The binder covered an exposed strand edge on a nucleotidyltransferase family protein from Alphaproteobacteria, together with the largely hydrophobic surface and the loops beside it.

Target sequence: MKQTLDVINQMEADGVIGRYAIAGAVAAYNYIAPAVTSDLDILVSFDQPAGSQKTALISLEPVYSYLKSKGYDQHRKEGVVIGGWPVQFLPVANPLDVEALAQAEDVEIEVNRGQVPVKTRVLRPEHLVANALRVGRPQDLIRIAQFLQEDAVDIPTLCALLDRHDLKDSWLMFCRRTGITNPCGLDRTS

Starting minibinder, 63 residues: MNYPYSIPFRIKRKNGSILFVYIFGNSFEDVLEAMKEVREIYGLTDEEFEEMIERFREFEKEN

In silico complex, binder last:
């Protein structure tokens, strides 16, 4: 993981990508009991996407050209292998992503003796839950349940975030589908 | 930017390069229109564009 994060941090420092934070399963395992995972997802800002009011376009060519110039040209699924990890660069696409990246937690990753610790950012539990809810794949929904079971989420913060980003209906459906008592209650504000 | 749809495309060009783009849109119809614009901007062949269409349909079926 050190080599992987060193490369990504250098990409941020060189301006190839904007601000980033670790998302997905790897980020979740900063807060809940880990399971086997092989992919590293990072949420990444880009300064000026091209497009219209109806659409936008972000080219990842500068990212992959940079990585290829450093010898990283092996692809696995939709990621580039860096230091043994398939890394997926996920562009900020909506106000939830903007908030998540802005509020991401700074962390230091401990390394072997004689190595400098690696600094990075990890999305907060509440944003990881909200993102998992929006994506809605079975594995993502299982991770939401794990966050709740382990008390790894600040419930008031989550409930306010779900309301702010219009996710209360999706949250209610998740609770009904999984049989989890809705920790945000049944009352909808209007 | 506030787009409910985000579709990654990874298209191998005939010249050996790879086109990596995310297209964001308010609907699948909007994304499809933007794909036609990408076709014109990058000069995609019919085969390259058909690969884009296949990826689009896979994503559409998952949603």
């Amino acid at each position: 993981m050190k080599q992987t994060l060193d490369v990504i941090n250098q990409m941020e420092a060189d301006g190839v990508i904007g601000r980033y934070a670790i998302a997905g399963a790897v980020a979740a395992y900063n807060y809940i009991a880990p399971a086997v995972t092989s992919d590293l997802d990072i949420l990444v800002s880009f300064d000026q996407p091209a497009g219209s009011q109806k659409t936008a376009l972000i080219s990842l060519e500068p990212v992959y050209s940079y990585l290829k110039s450093k010898g990283y040209d092996q692809h696995r699924k939709e990621g580039v292998v860096i230091g043994g990890w398939p890394v997926q660069f996920l562009p900020v696409a909506n106000p939830l992503d903007v908030e998540a990246l802005a509020q991401a937690e700074d962390v230091e990753i401990e390394v072997n003796r004689g190595q400098v610790p690696v600094k990075t950012r990890v999305l907060r539990p509440e944003h990881l839950v909200a993102n998992a809810l929006r994506v809605g794949r079975p594995q993502d929904l299982i991770r939401i349940a794990q966050f709740l079971q382990e008390d790894a989420v600040d419930i008031p913060t989550l409930c306010a975030l779900l309301d702010r980003h219009d996710l209360k209906d999706s949250w209610l459906m998740f609770c009904r589908r999984t049989g989890i008592t809705n920790p945000c209650g049944l009352d909808r504000t209007s | 930017m506030n787009y409910p749809y985000s579709i990654p495309f990874r298209i191998k060009r005939k010249n050996g390069s790879i086109l990596f783009v995310y297209i964001f849109g308010n609907s699948f119809e909007d994304v499809l229109e933007a794909m036609k614009e990408v076709r014109e901007i990058y000069g995609l062949t019919d085969e390259e564009f058909e690969e884009m269409i296949e990826r689009f349909r896979e994503f559409e079926k998952e949603n």

Nothing here was tested at the bench; the structures and all changes in binding are computed predictions.

In the starting complex, the binder's second strand paired with that edge: F20, Y22 and F24 made backbone hydrogen bonds to target L60, I58 and A56, respectively. The binder's first helix lay over target K54, T55 and L57, its N-terminal loop reached target A93 and P95, and R55 in its second helix formed a salt bridge with target E78. Each variant was made from, and compared with, the baseline, meaning the best binder design up to that point.

R10E, in the first strand, left predicted binding about the same. The arginine had only grazed target H75, whereas the glutamate formed a hydrogen bond to it. That bond brought no evident net benefit, and the starting design remained the baseline.

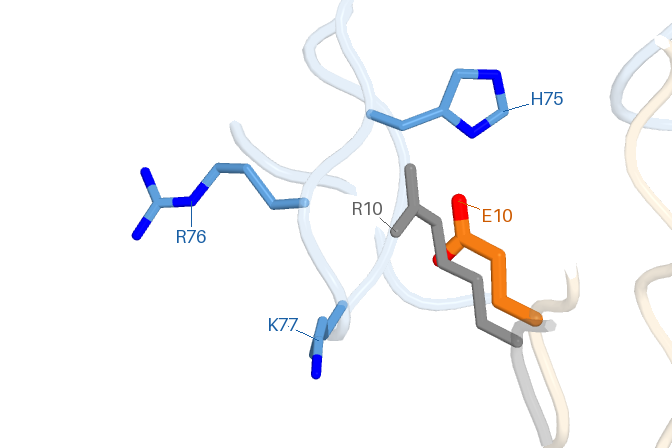
R10E beside target H75, R76 and K77, with the old side chain gray, the new one orange and target residues blue. Dashes in these pictures mark polar contacts in a single prediction; the discussion ignores those that don't recur across predictions.

G25L, in the second strand, was predicted to impair binding severely. The glycine had sat at the fringe of target K54 and T55, and with leucine the binder could not be placed reliably. The position may lack room for a side chain, or need a backbone shape that glycine adopts easily.

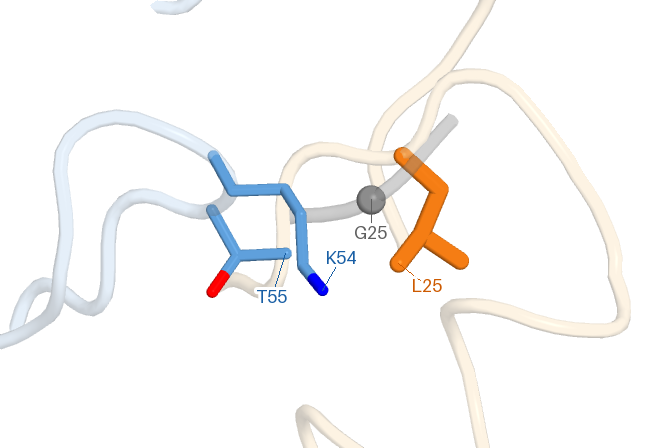
G25L with target K54 and T55.

The predicted effect of V21L was neutral, and it was not kept. Both side chains rested against target L57 and S59 from the pairing strand, so the extra carbon seemed to be tolerated without finding anything new to touch.

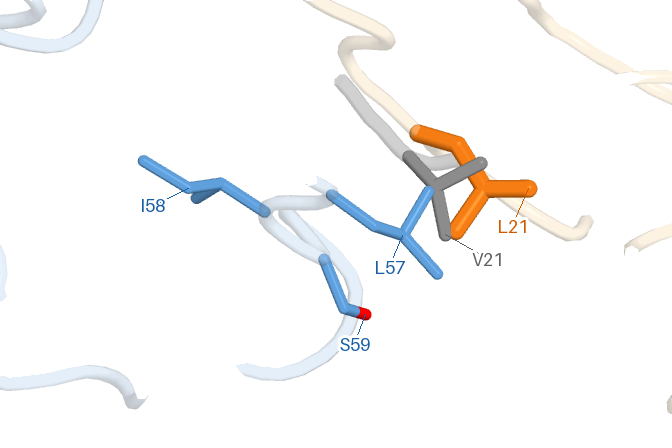
V21L alongside target L57, I58 and S59.

With V31H, predicted binding was much weaker. This first-helix valine had made only marginal contact with target T55, yet the variant had no dependable docking arrangement. The contacts did not explain the loss; a bulkier, polar ring may have disturbed the binder's own core.

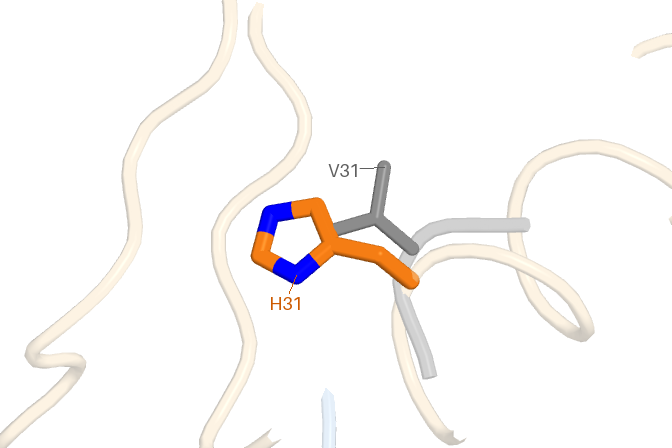
V31H, with no target residue near enough to be drawn.

R10Q/F24D/A34L/E62D was expected to hurt badly, and no trustworthy complex emerged. In the baseline, binder F24 had covered target A56, I58, P91 and A93, and binder A34 had met target T55, while binder R10 and E62 had little or no contact. Placing aspartate on a hydrophobic patch was a plausible cause, although the four mutations were not separated.

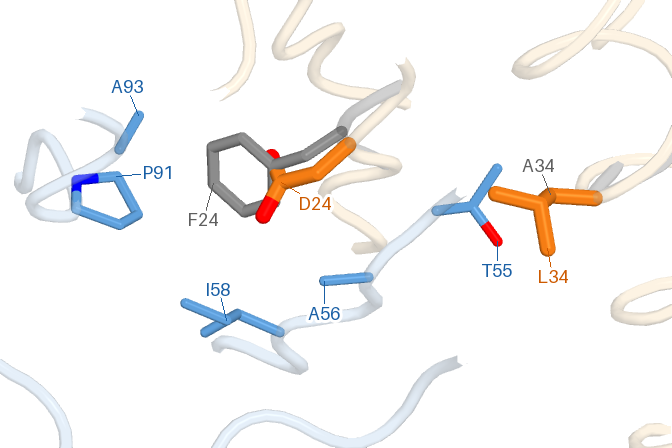
F24D and A34L laid onto the earlier design's pose, with target T55, A56, I58, P91 and A93.

F24L was predicted to improve binding greatly and became the baseline. Leucine preserved the backbone bond to target A56 and the nonpolar contacts with A56, I58 and A93, but no longer reached P91. Elsewhere, binder M1 gained target V92 and binder F20 gained target E78, while binder Y3 lost a hydrogen bond to the target S52 backbone. A smaller hydrophobic side chain probably let the paired strands settle together more comfortably.

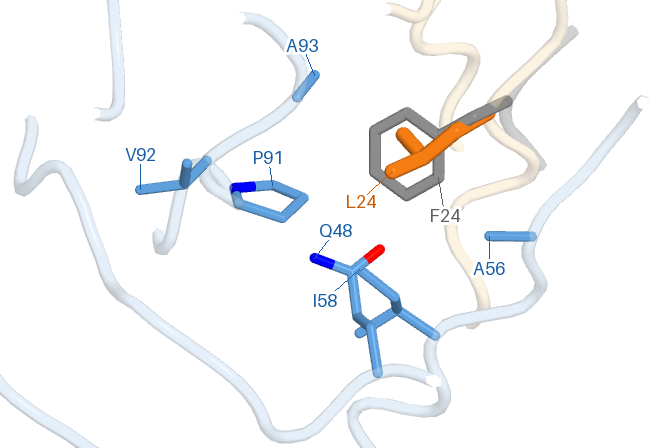
F24L among target A56, I58, P91, V92 and A93.

The modelled interface deteriorated sharply with M1R/N2E/S6K/Y42F. Methionine had lain against target Q48, V92 and A93, whereas arginine only skimmed A93 and N94. Binder positions 2 and 42 kept much the same contacts. The new lysine gained a hydrogen bond to the target P91 backbone and a salt bridge with target D97, but these did not rescue the combination. Lost N-terminal packing may have contributed, though no single mutation could be blamed.

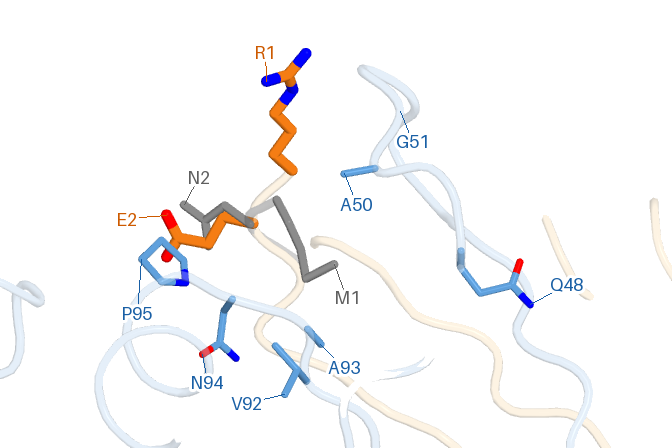
M1R and N2E near target Q48, V92, A93, N94 and P95.

F20Y made no appreciable difference to predicted binding and was set aside. Tyrosine retained the backbone pairing with target L60 and the ring contacts with L60, Y64 and E78, adding a hydrogen bond to the E78 backbone. That bond may merely have repaid the cost of taking the hydroxyl out of water.

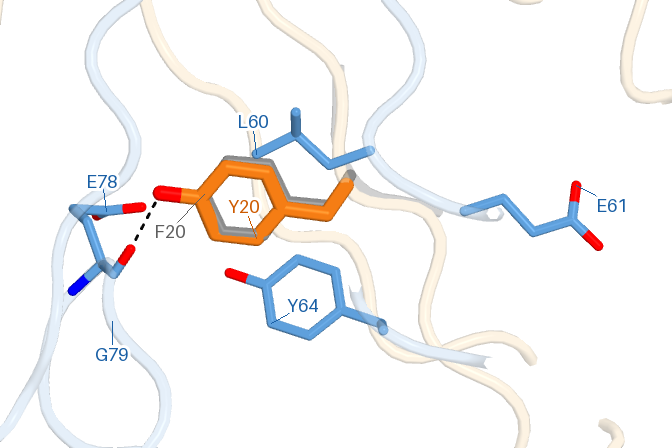
F20Y with target L60, Y64 and E78.

V21D had a strongly negative predicted effect. Valine had leaned on target L57 and S59; aspartate instead paired with the I58 backbone, contacted L60, hydrogen-bonded to Y64 and approached the like-charged E78. Binder F20 also lost its backbone bond to target L60. The pattern suggested that the strand had slipped out of register once a charge replaced its hydrophobic side chain.

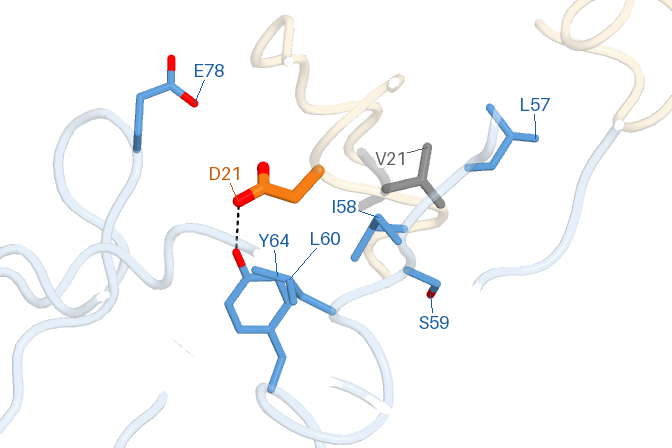
V21D with target L57, I58, S59, L60, Y64 and E78.

Predicted binding was also far weaker for Y22F/Y42H. Phenylalanine kept the strand pairing and lay against target L60, F89 and P91, but lacked the hydroxyl to bond with the F89 backbone. Binder position 42, in the first helix, lost its faint contact with target L57. The missing hydrogen bond was a likely explanation, although an effect of histidine on the helix could not be excluded.

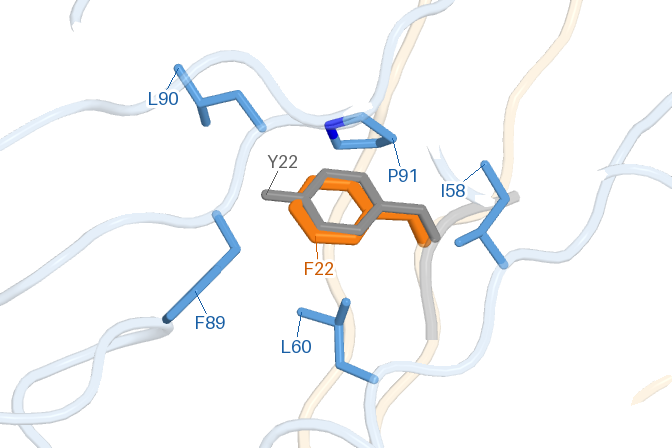
Y22F beside target I58, L60, F89 and P91.

S6V, in the first strand, was expected to help and was carried forward with F24L. Serine had scarcely reached target P91 and A93, while valine made a proper contact with P91. Its branched, nonpolar side chain plausibly suited both the strand and the proline ring. Binder R10 gained a hydrogen bond to the target K77 backbone, and the improvement came despite binder P8, F20 and R55 losing contact with target E78.

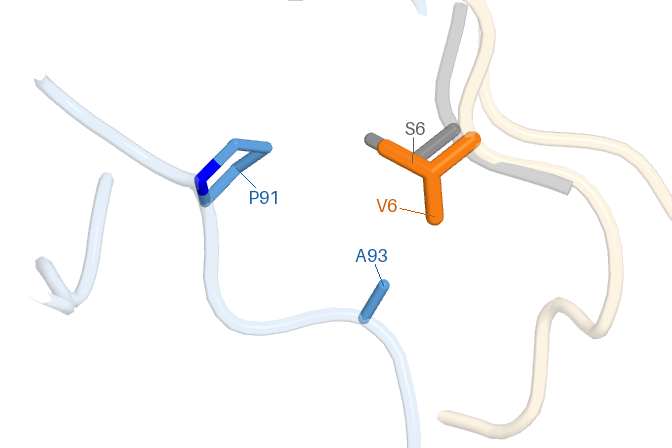
S6V next to target P91 and A93.

L24W was predicted to impair binding heavily. Leucine had fitted against target A56, I58 and A93, but tryptophan left the binder without a credible placement. Together with the advantage of leucine over phenylalanine, this pointed to a hydrophobic site with limited room.

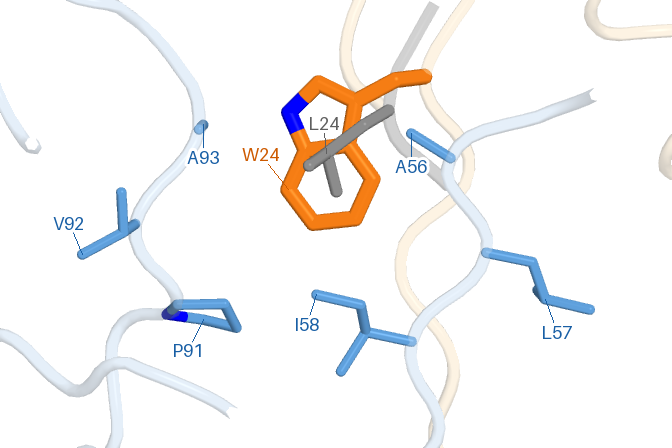
L24W among target A56, I58, P91 and A93.

For Y3R/R10K, the predicted effect was large and negative, and the bound arrangement became uncertain. Binder Y3 had bridged two parts of the target, pairing with the A93 backbone while touching T55 and A56 and hydrogen-bonding to the Q53 backbone. Binder R10 had bonded to the target K77 backbone. Losing the tyrosine seemed the more drastic change, but its share was not isolated.

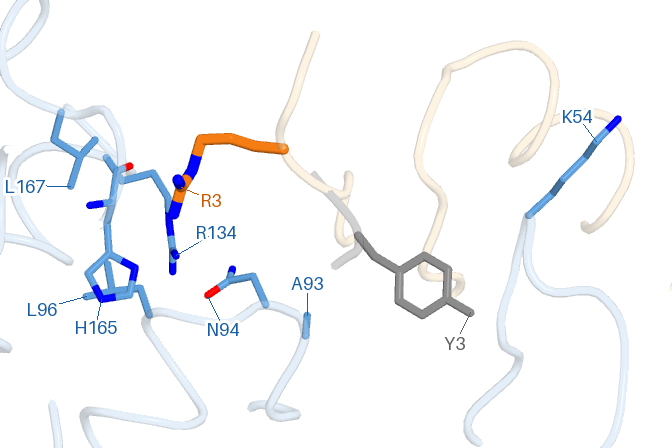
Y3R laid onto the earlier design's pose, with target residues including K54, A93 and N94.

The modelled interface improved with R10E/A34M, and both mutations entered the baseline. In the first helix, alanine had touched only target T55, whereas methionine extended to L57 as well. Glutamate gave up the arginine's bond to target K77 and lay against target E78 despite their like charges, while binder F20 and R55 regained their contacts with that residue. Since R10E alone had been neutral, methionine was a tempting explanation, but that earlier comparison had used a different baseline.

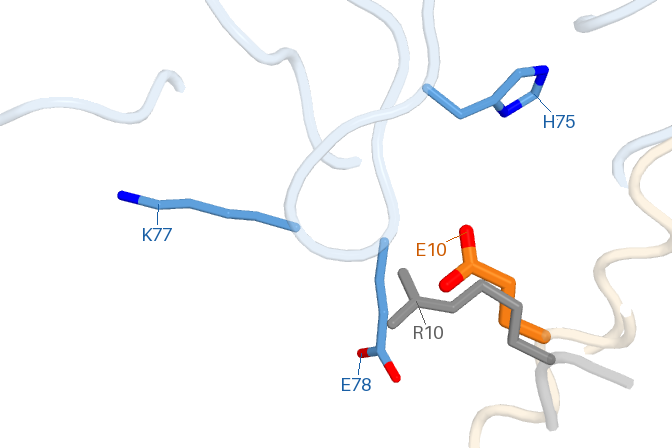
R10E with target H75, K77 and E78.

M1P/I41M/G43D/I53M gave stronger predicted binding and was adopted whole. Binder M41 settled onto target L57, which isoleucine had hardly reached. Proline traded the N-terminal methionine's packing with target V92 and A93 for glancing contacts, and binder positions 43 and 53 had no lasting target contact before or after. Fuller coverage of target L57 was the most visible gain, though effects on the binder's own fold may also have mattered.

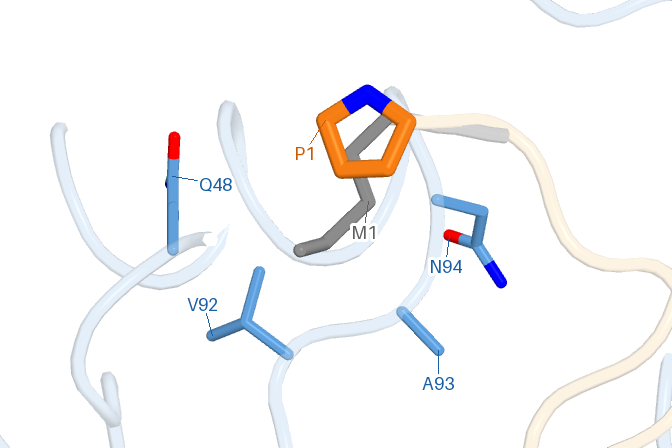
M1P near target Q48, V92, A93 and N94.

E10T was expected to hurt, so glutamate stayed. It had rested against target E78, while the shorter threonine only brushed K77 and E78; a new contact between binder P8 and target E78 did not compensate. Side-chain reach may have mattered more than charge here, consistent with arginine and glutamate having fared alike earlier.

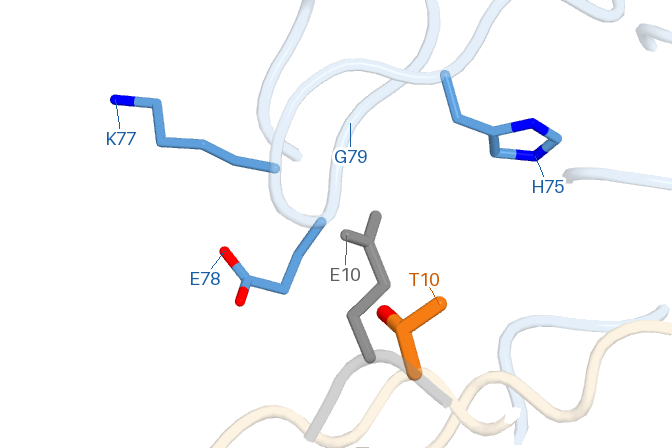
E10T with target H75, K77, E78 and G79.

The best design overall carried M1P/S6V/R10E/F24L/A34M/I41M/G43D/I53M. Its predicted binding was much stronger than that of the start, and its interface was modelled with confidence.

Final sequence: PNYPYVIPFEIKRKNGSILFVYILGNSFEDVLEMMKEVREMYDLTDEEFEEMMERFREFEKEN

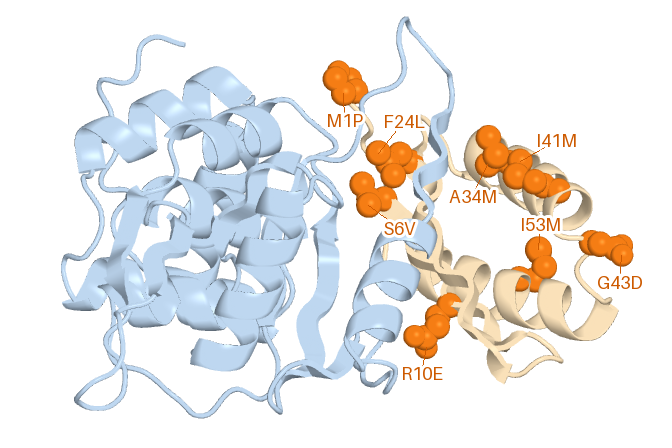
The whole final complex, with the target pale blue, the binder pale orange and side chains that differ from the start as orange spheres.

The predictions favored a binder strand paired in register with target A56, I58 and L60. Along that strand, they supported either phenylalanine or tyrosine at position 20, valine or leucine at 21, probably tyrosine at 22 for its bond to the target F89 backbone, and glycine at 25. The clearest gain came from leucine in place of an aromatic ring at 24.

Around the strand, they favored valine at binder position 6 against target P91 and a long side chain at 10 near target E78. Methionines at binder positions 34 and 41 over target L57 were supported only as parts of combinations. The best design also retained binder Y3 across target T55, A56 and A93, and had salt bridges from binder E33 to target K54 and from binder R55 to target E78. The predictions argued against aspartate at binder position 21, bulk at 24 or 25, histidine at 31 and, less certainly, charge at 3 or 24. An added hydrogen bond at the rim was not by itself enough to strengthen predicted binding; nonpolar side chains of suitable size were the common feature of the gains.